The target is a creatininase family protein from Chloroflexota, and the binder is a nanobody.

Target sequence, numbered sequentially: MARLLEELGWPDVQEYLDRDDRLILVVGSTEQHGRHMAFGSDVWQPWEVARRLSDRTGVLLAPAVSYGMSLHHLGFPGSLSLRPDTLTSVLIDLLESAYGHGFRHVLLLNGHGGNAASIQVALVEVLNELHGLDVRVGHWWREPEVEDVFAQGLPGVASGHADPSETSVVLAIRPDAVHLERADHSPDAPRGLFLTRQVFLEHYPHGVIGGDPRRASAELGEAALAAAVAAYERVLAAMRPDL

Starting nanobody, the first template, also numbered sequentially: QVQLVESGGGLVQAGGSLRLSCAASGNIFAGSLVGWYRQTPGSQRELVATILAGSPGRAGNTNYVDSVKGRFTISGDNAKNTVYLQMSSLKPEDTAVYYCNLNGWDPVTNELYDYWGQGTQVTVSS

Computed backbone of the complex, before any changes:
């Protein structure tokens, strides 16, 4: 069973820290995923990887940061964004808090590419200040083993946003949150566009980038999840090879 | 693919000012990190300043190395796809090749990327 921090009391965490100083932290976003898929997608994907990791390893899993940098999605109702520097500050505060309790190894699983710069700035600041802290970042969909699953299962399909690869993963986790009858094929658009909210709406009016989500399958999503879990289990083991 | 072109370098007396520009041939996406780095011969590139790309005019999106705080200002012009480094109170130790860096994410391809310009020389004479 996964060790979820939100289900524990503080004495349980004290006992955990006597034996292990690793923590899994998830960051995602709250942004539109086309007409066919729920707003929670960027949280649920890395969360399911993290939950399986915690179940297999006993490493403590913190509550997810469910808001990220989603400024270019604000033209679609329901999208909620942090400023990039606000996200950086949230991550600094969480890592500092964890360090203060004795956590020394953090696996930060990211579900959204728009968060990457904020994460990088946060790490530069905390790792220069907090001696002995080890933070490993996983942009989970960019793991080579995950990319291989989709290269094999969706040959010739462009990736992007709410595309067949993301849709496959959410089908494996939360099939009731995917409504393929509402799916839209991604339109062609000029390369190199700066995606302000207005430019995004102009070129991608249904919110999908990259191919046709109807090509998704839960089987591919499960294969991608399993590949990610295997890869990050090795990262967790490498943090504490004595355990 | 984004190309970055730095300009505005040159020779300047100590105490003087220069404004460097970094023009991108493609888009700088919100959530990207644009940085100025500098390098002297025989040394590693050193961070000078960064700006997180976001809504225009938002405070708190810049960072500086201690040696340039109060003297250098990084800013952006999203309409021109350009980032600037205003350098004031220049010292001989600021002499270096200055590089622009774009560390970002392409929301169309969902790829993470790291682009560098060719550099512009700044020389501060005593």
């Amino acid at each position: 069973m996964a060790r979820l921090l939100e289900e524990l009391g503080w004495p349980d965490v004290q006992e955990y820290l006597d034996r292990d100083d690793r923590l899994i932290l998830v960051v995602g976003s709250t942004e539109q995923h086309g007409r066919h898929m729920a707003f929670g997608s960027d949280v649920w994907q890395p969360w399911e990887v993290a939950r399986r990791l915690s179940d297999r390893t006993g490493v403590l899993l913190a509550p997810a940061v469910s808001y990220g940098m989603s400024l270019h999605h604000l033209g679609f109702p329901g999208s909620l964004s942090l400023r990039p520097d606000t996200l950086t500050s949230v991550l600094i505060d969480l890592l500092e808090s964890a360090y203060g309790h004795g956590f020394r190894h953090v696996l930060l699983l990211n579900g959204h590419g728009g968060n990457a710069a904020s994460i990088q700035v946060a790490l530069v600041e905390v790792l220069n200040e907090l001696h002995g802290l080890d933070v490993r970042v996983g942009h989970w969909w960019r793991e080579p083993e995950v990319e291989d699953v989709f290269a094999q299962g969706l040959p010739g399909v462009a990736s992007g946003h709410a595309d067949p690869s993301e849709t496959s993963v959410v089908l494996a986790i939360r099939p009731d949150a995917v409504h393929l009858e509402r799916a839209d094929h991604s339109p062609d658009a000029p390369r190199g566009l700066f995606l302000t909210r207005q430019v995004f709406l102009e070129h991608y009016p249904h919110g999908v980038i990259g191919g046709d989500p109807r090509r998704a399958s839960a089987e591919l999503g499960e294969a991608a999840l399993a590949a990610a879990v295997a890869a990050y289990e090795r990262v967790l083991a490498a943090m504490r090879p004595d355990l | 693919q984004v190309q970055l072109v730095e300009s505005g370098g040159g020779l300047v007396q100590a105490g003087g000012s220069l404004r460097l520009s970094c023009a991108a041939s493609g888009n700088i996406f919100a959530g990207s990190l644009v940085g100025w780095y500098r390098q002297t011969p025989g040394s590693q590139r050193e961070l000078v300043a960064t700006i997180l790309a976001g809504s225009p005019g938002r405070a708190g999106n810049t960072n500086y190395v201690d040696s340039v705080k109060g003297r250098f200002t990084i800013s952006g012009d999203n309409a021109k796809n350009t980032v600037y480094l205003q350098m004031s109170s220049l010292k001989p130790e600021d002499t270096a090749v200055y590089y622009c860096n774009l560390n970002g994410w392409d929301p169309v391809t969902n790829e993470l990327y790291d682009y560098w310009g060719q550099g512009t020389q700044v020389t501060v004479s005593s």

Every complex structure here is a computed model, and every verdict on binding is read from those models, not from an experiment.

## Mutant 1: R58K

Binding to the target is what we examine for R58K, a mutation in the second CDR, and the predicted result is parity with the template. The template stays as it is. Arg58 of the binder packs against Arg83 of the target, even though the two carry like charges. Lys58 remains near Arg83 but no longer packs against it. The swap keeps the positive charge, which may be why so little changes.

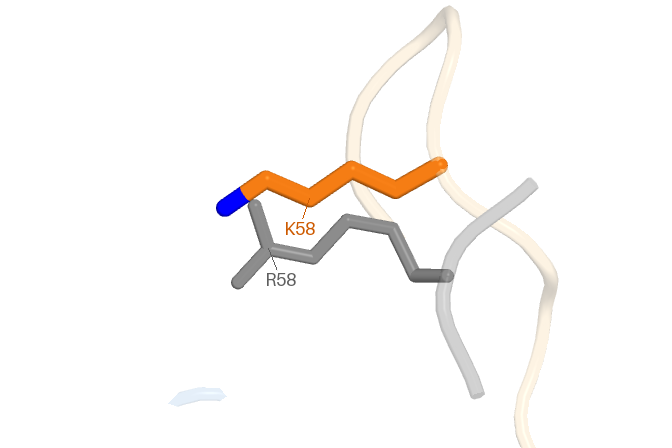
R58K, with the old binder laid onto the new pose, the old side chain gray and the new one orange; target residues are blue in these close-ups, but none is close enough to be drawn here. Dashes in these pictures mark polar contacts in a single prediction; a bond that most other predictions lack is treated as absent in the text.

## Mutant 2: G31K, L33E, N110D

If the binder takes on G31K and L33E in the first CDR and N110D in the third, its engagement with the target will likely be badly impaired. The template is kept. In it, Gly31 makes only light contact with the target, Leu33 packs on target Gln120 and Val121, and Asn110 packs on Trp141 and Gly160 while its backbone hydrogen-bonds to Trp141. The mutant gives no reliable placement, so there are no new contacts to interpret. A charged glutamate in place of a greasy leucine is a plausible contributor, but the three mutations are not separated.

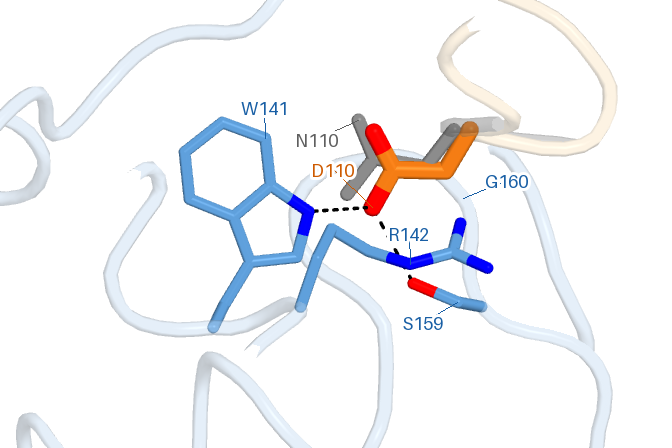
N110D, drawn with target residues Trp141, Arg142, Ser159 and Gly160.

## Mutant 3: F29D, A53I

By the model's reckoning, the mutant carrying F29D in the first CDR and A53I in the second is a stronger binder than the template, and it becomes the new template. The contacts don't explain why. Phe29 packs on target Phe194, whereas Asp29 only skims Phe194, Leu195 and Thr196. Ile53, like Ala53 before it, lies lightly against Pro84. The gain belongs to the pair, and neither mutation can claim it alone.

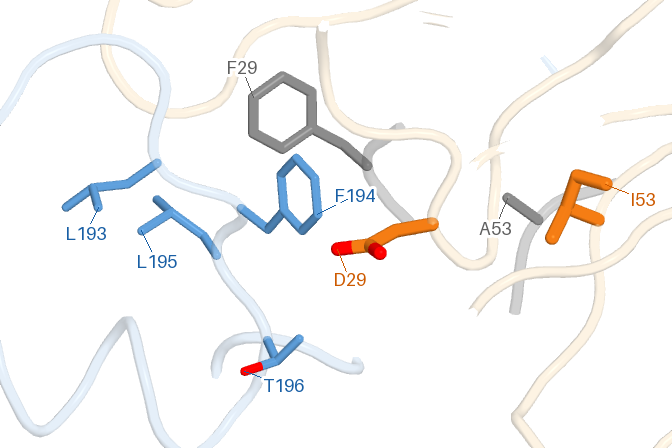
F29D and A53I, drawn with target residues Leu193, Phe194, Leu195 and Thr196.

## Mutant 4: T109R

For T109R, in the third CDR, the model expects binding to hold, and the template is unchanged. Thr109 sits loosely beside Ser159 and Gly160 of the target. Arg109 reaches Arg191 and packs on it, which brings two positive charges together. Meanwhile the neighboring Asn110 picks up a hydrogen bond to Ser159. The new bond may offset the unfavorable charge pairing.

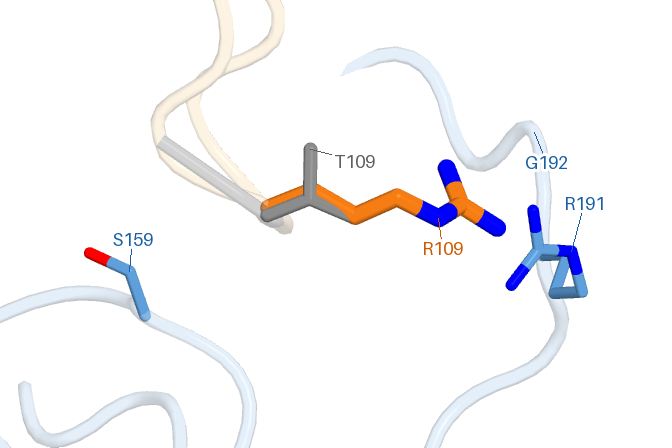
T109R, drawn with target residues Ser159, Arg191 and Gly192.

## Mutant 5: T109I

Position 109 is examined again, this time as T109I, and the predicted result is once more parity with the template, which carries on unaltered. Ile109 keeps a light contact with target Ser159 and loses the one with Gly160. Asn110 again gains its hydrogen bond to Ser159. Polar, charged and greasy side chains all give much the same prediction here, which suggests that this residue contributes little of its own.

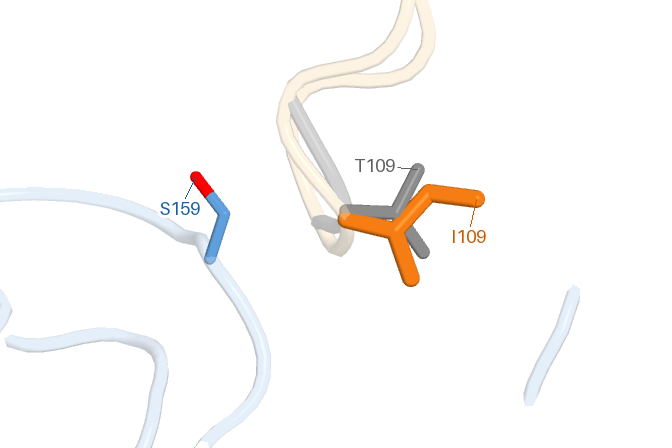
T109I, drawn with target residue Ser159.

## Mutant 6: S55P

If the binder takes on S55P, in the second CDR, its engagement with the target will likely be enhanced, and the mutant becomes the template. Ser55 only grazes Leu71 and Arg83 of the target, while Pro55 packs firmly on both. Proline offers more nonpolar surface than serine, which probably suits Leu71 in particular. As this is a single mutation, the predicted gain can be assigned to it.

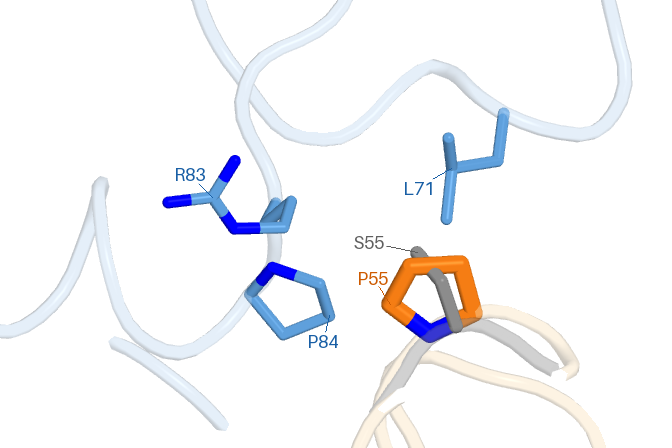
S55P, drawn with target residues Leu71, Arg83 and Pro84.

## Mutant 7: S32N, L112F

By the model's reckoning, the mutant with S32N in the first CDR and L112F in the third is about as good a binder as the template, which is retained. Asn32 adds a light touch on Phe194 to the one Ser32 has on Ala117. Leu112 packs on His139 of the target; Phe112 spreads over Gly113, Ala116, His139, Trp141 and Arg142. Binder Glu111 also forms a salt bridge with Arg142. On the other side of the ledger, Val2 no longer packs on Phe194, and the backbone of Asn110 loses its hydrogen bond to Trp141. These losses may cancel the gains.

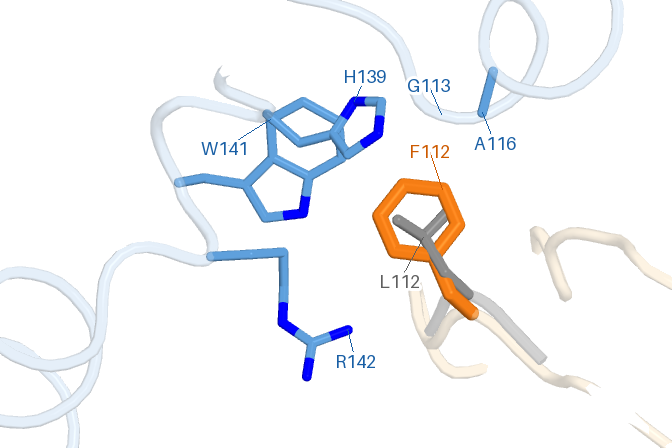
L112F, drawn with target residues Gly113, Ala116, His139, Trp141 and Arg142.

## Mutant 8: G26P, L33F, L52N

For the combination of G26P and L33F in the first CDR with L52N in the second, the model expects binding to fall sharply, and the template stands. Gly26 lies lightly against target Phe194, Leu33 packs on Gln120 and Val121, and Leu52 packs on Pro84, Ala117 and Val121. With all three replaced, the model finds no dependable pose, so the new side chains can't be read. Polar asparagine is a poor substitute for leucine against that largely nonpolar patch, which may be part of the trouble.

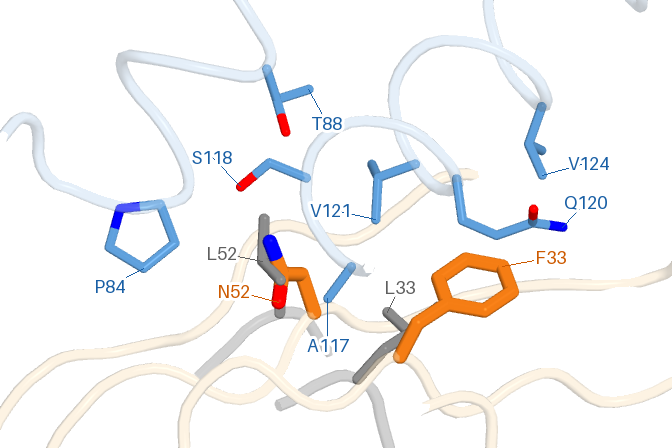
L33F and L52N, drawn with target residues Pro84, Thr88, Ala117, Ser118, Gln120, Val121 and Val124.

## Mutant 9: A30Y, L33V, G54T

Here the mutant combines A30Y and L33V in the first CDR with G54T in the second, and the predicted result is a gain over the template, so it takes over that role. Ala30 makes only light contacts, while Tyr30 packs on target Leu71. Val33 packs on Ala117, where Leu33 had used Gln120 and Val121. Gly54 has no steady contact, but Thr54 packs on Pro84 and Asp85. Nearby, Leu52 now packs on Asp85 too, and Pro55 adds packing on Pro84 and a backbone hydrogen bond to Arg83. Some contacts disappear, including that of Val2 with Phe194. Larger side chains at 30 and 54 probably fill space better, though the three mutations are not tested apart.

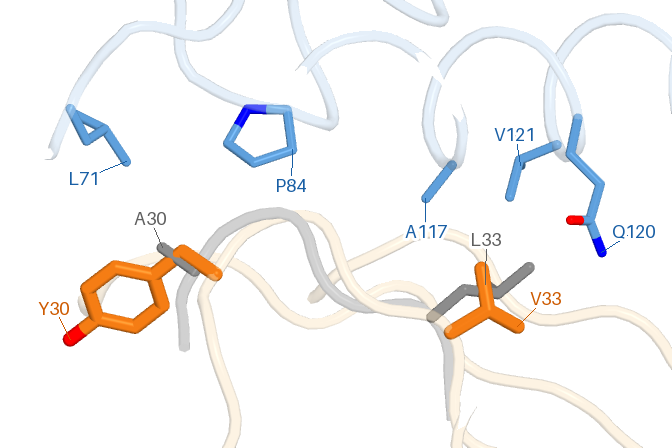
L33V and A30Y, drawn with target residues Leu71, Pro84, Ala117, Gln120 and Val121.

## Mutant 10: D29T, Y30P, R58Q

If the binder takes on D29T, Y30P and R58Q, its engagement with the target will likely be severely impaired, and the template is kept. Arg58 now does much more than it did at the outset: it forms a salt bridge with target Asp85, hydrogen-bonds to Thr86, and packs on Arg83 while its backbone hydrogen-bonds there. Gln58 keeps only the packing on Arg83. Thr29 still packs on Phe194, as Asp29 does, while Pro30 trades Leu71 for Phe194. Uncharged glutamine cannot replace the salt bridge, a likely but unisolated part of the loss.

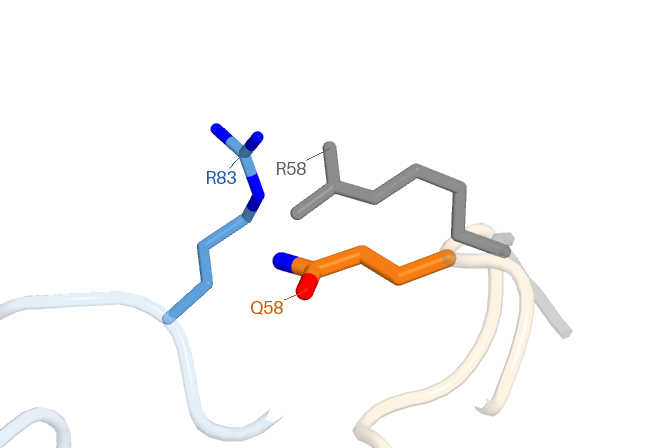
R58Q, with the old binder laid onto the new pose, drawn with target residue Arg83.

## Mutant 11: N27V, I28A, Y30L

By the model's reckoning, the mutant with N27V, I28A and Y30L, all in the first CDR, is a weaker binder than the template, which stays in place. The mutated positions themselves hold on well: Val27 still packs on target Phe194, Ala28 still touches it lightly, and Leu30 packs on both Leu71 and Phe194. The visible damage is in the second CDR, where Pro55 and Pro56 lose their backbone hydrogen bonds to Arg83. That may account for the drop, but the contacts don't show which mutation causes it.

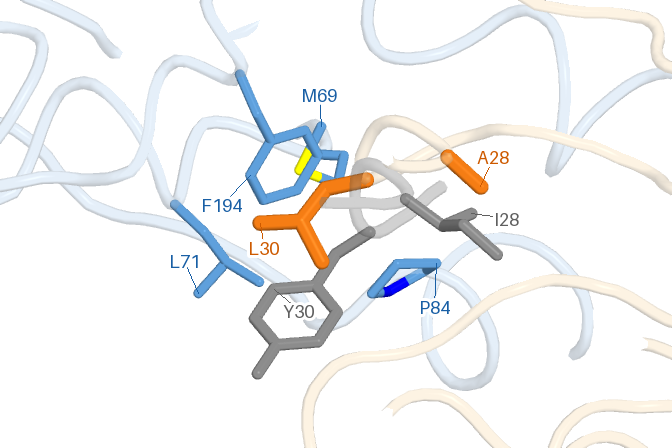
Y30L and I28A, drawn with target residues Met69, Leu71, Pro84 and Phe194.

## Mutant 12: L52N, P55Y, R58W

For L52N, P55Y and R58W, all in the second CDR, the model expects binding to fall a long way, and the template is not replaced. Leu52 packs on Pro84, Asp85, Ala117 and Val121 of the target, whereas Asn52 makes only light contacts. Tyr55 leaves Leu71, Arg83 and Pro84 for Thr196. Trp58 has no steady contact at all, so the salt bridge to Asp85 is gone. Tryptophan's lack of charge plausibly hurts, alongside the other two changes.

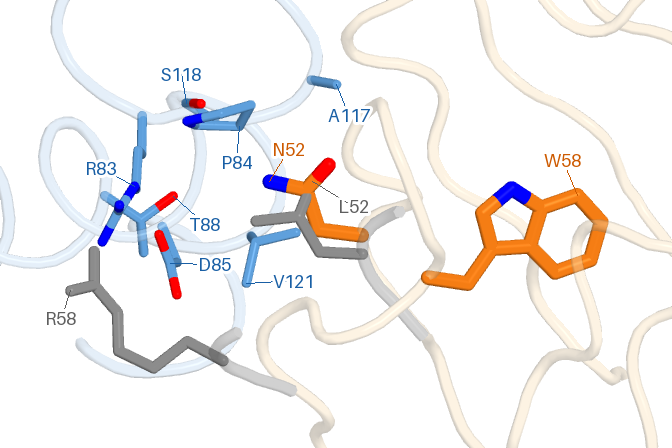
L52N and R58W, drawn with target residues Arg83, Pro84, Asp85, Thr88, Ala117, Ser118 and Val121.

## Mutant 13: L112F

L112F returns, now alone and on the improved template, and the predicted result is a gain, so the mutant becomes the new template. Leu112 packs on target His139, while Phe112 also covers Gly113, Ala116, Trp141 and Arg142. The larger aromatic ring likely provides the extra contact surface. The same contacts appear in mutant 7 without a predicted gain, but there S32N is present and the template is an earlier one, so the benefit may depend on context.

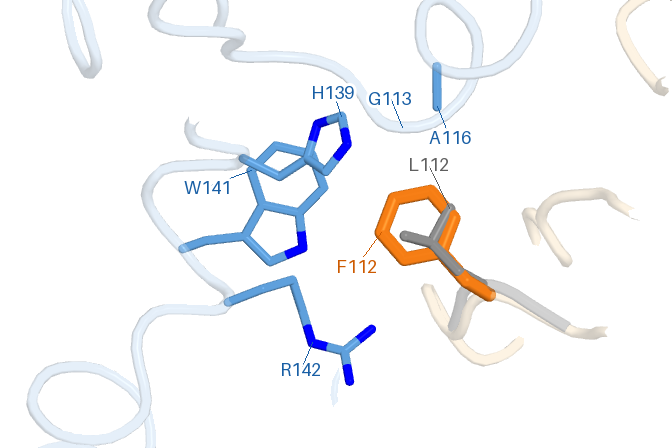
L112F, drawn with target residues Gly113, Ala116, His139, Trp141 and Arg142.

## Mutant 14: L52Y, G57E

If the binder takes on L52Y and G57E, both in the second CDR, its engagement with the target will likely be greatly impaired, and the template remains. Tyr52 keeps packing on Pro84, Asp85 and Val121 and gains a hydrogen bond to target Thr88, but gives up Ala117. Glu57 shifts from the neighborhood of Arg83 to that of Arg197, and Pro55 loses its hold on Arg83. The bulkier tyrosine may disturb the loop, though G57E could be equally responsible.

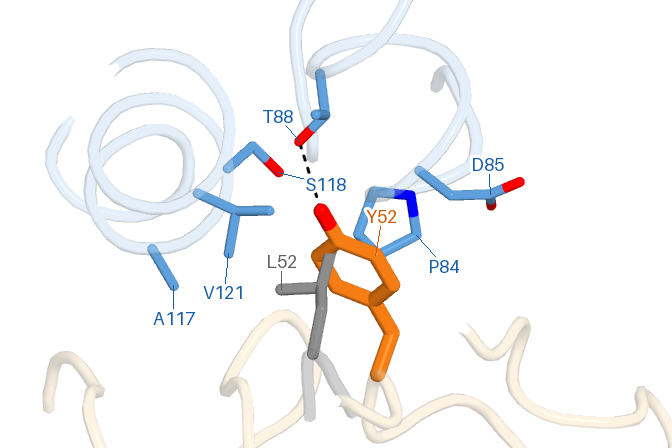
L52Y, drawn with target residues Pro84, Asp85, Thr88, Ala117, Ser118 and Val121.

## Mutant 15: D29W, G57Y

By the model's reckoning, the mutant with D29W in the first CDR and G57Y in the second is a much weaker binder than the template, which is kept. Locally, both new side chains look productive: Trp29 packs on His72, Phe194 and Leu195 of the target, and Tyr57 packs on and hydrogen-bonds to Arg83. Yet Pro55 loses its contacts with Arg83 and Pro84. Two bulky aromatics may displace the second CDR, but the contacts alone hardly explain so large a drop.

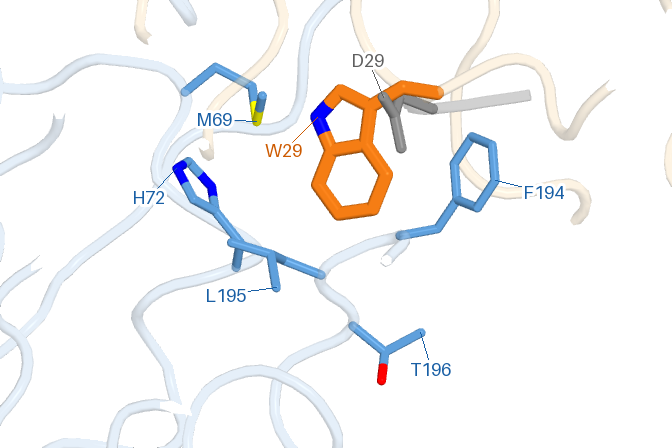
D29W, drawn with target residues Met69, His72, Phe194, Leu195 and Thr196.

## Mutant 16: P56Y, W105L

For P56Y in the second CDR with W105L in the third, the model expects binding to fall steeply, and the template holds. Trp105 packs on His72, His112, Gly113 and Gly114 of the target; Leu105 keeps Gly113 but otherwise turns to Ala116, His139 and Trp141. Tyr56 loses the backbone hydrogen bond that Pro56 makes to Arg83. Asn103 and Asn110 gain hydrogen bonds, evidently without compensating. Leucine's smaller, nonaromatic side chain may not fill tryptophan's place, though the two mutations are not separated.

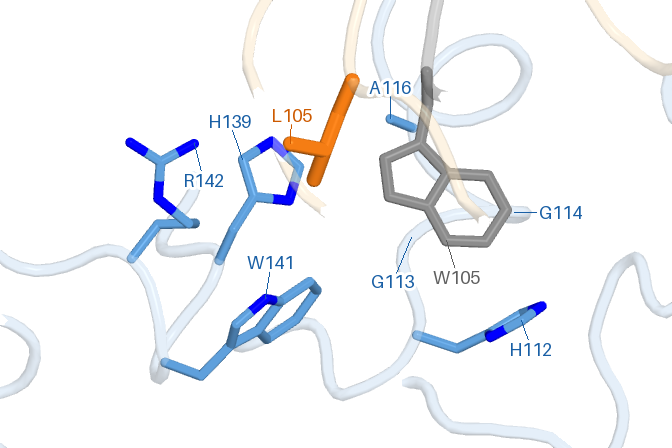
W105L, drawn with target residues His112, Gly113, Gly114, Ala116, His139, Trp141 and Arg142.

## The best design and what the target wants

The best design is mutant 13, which carries F29D, A30Y, L33V, A53I, G54T, S55P and L112F, and is predicted to bind far better than the starting nanobody: QVQLVESGGGLVQAGGSLRLSCAASGNIDYGSVVGWYRQTPGSQRELVATILITPPGRAGNTNYVDSVKGRFTISGDNAKNTVYLQMSSLKPEDTAVYYCNLNGWDPVTNEFYDYWGQGTQVTVSS

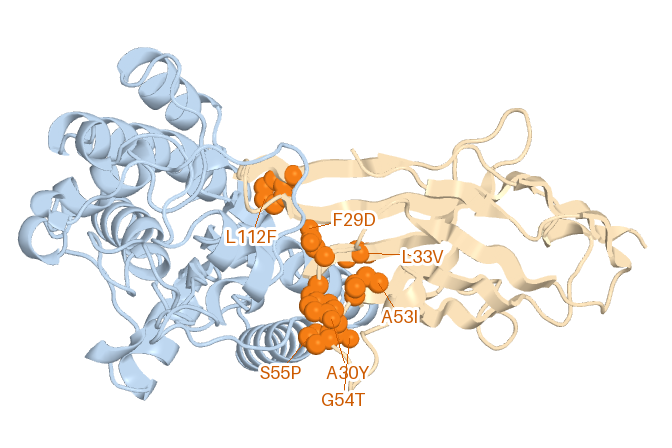
The whole final complex, with the target pale blue, the binder pale orange, and the side chains that differ from the start shown as orange spheres.

The predictions favor a second CDR that fits closely around Leu71, Arg83, Pro84 and Asp85 of the target. Proline at 55 has the clearest support, since it helps on its own. Leucine at 52 looks worth keeping, as asparagine and tyrosine appear only in mutants that fall far behind. Position 58 seems to want a positive charge: lysine is tolerated in the starting context, while glutamine and tryptophan occur only in poor combinations. Glycine at 57 is also best left alone, with the same caution about combined mutations.

In the third CDR, the predictions favor aromatic side chains at 105 and 112, against the glycine-containing surface around Gly113. Phenylalanine at 112 is supported by a single mutation, tryptophan at 105 only by a paired loss. Position 109 is permissive.

In the first CDR, tyrosine at 30 and a small nonpolar valine at 33 belong to a combination that gains, while glutamate and phenylalanine at 33 appear only in failures. Aspartate at 29 is favored too, without a clear reason. Above all, a new contact is not enough: several mutants gain one and still lose predicted binding, often as the second CDR loosens its hold on Arg83.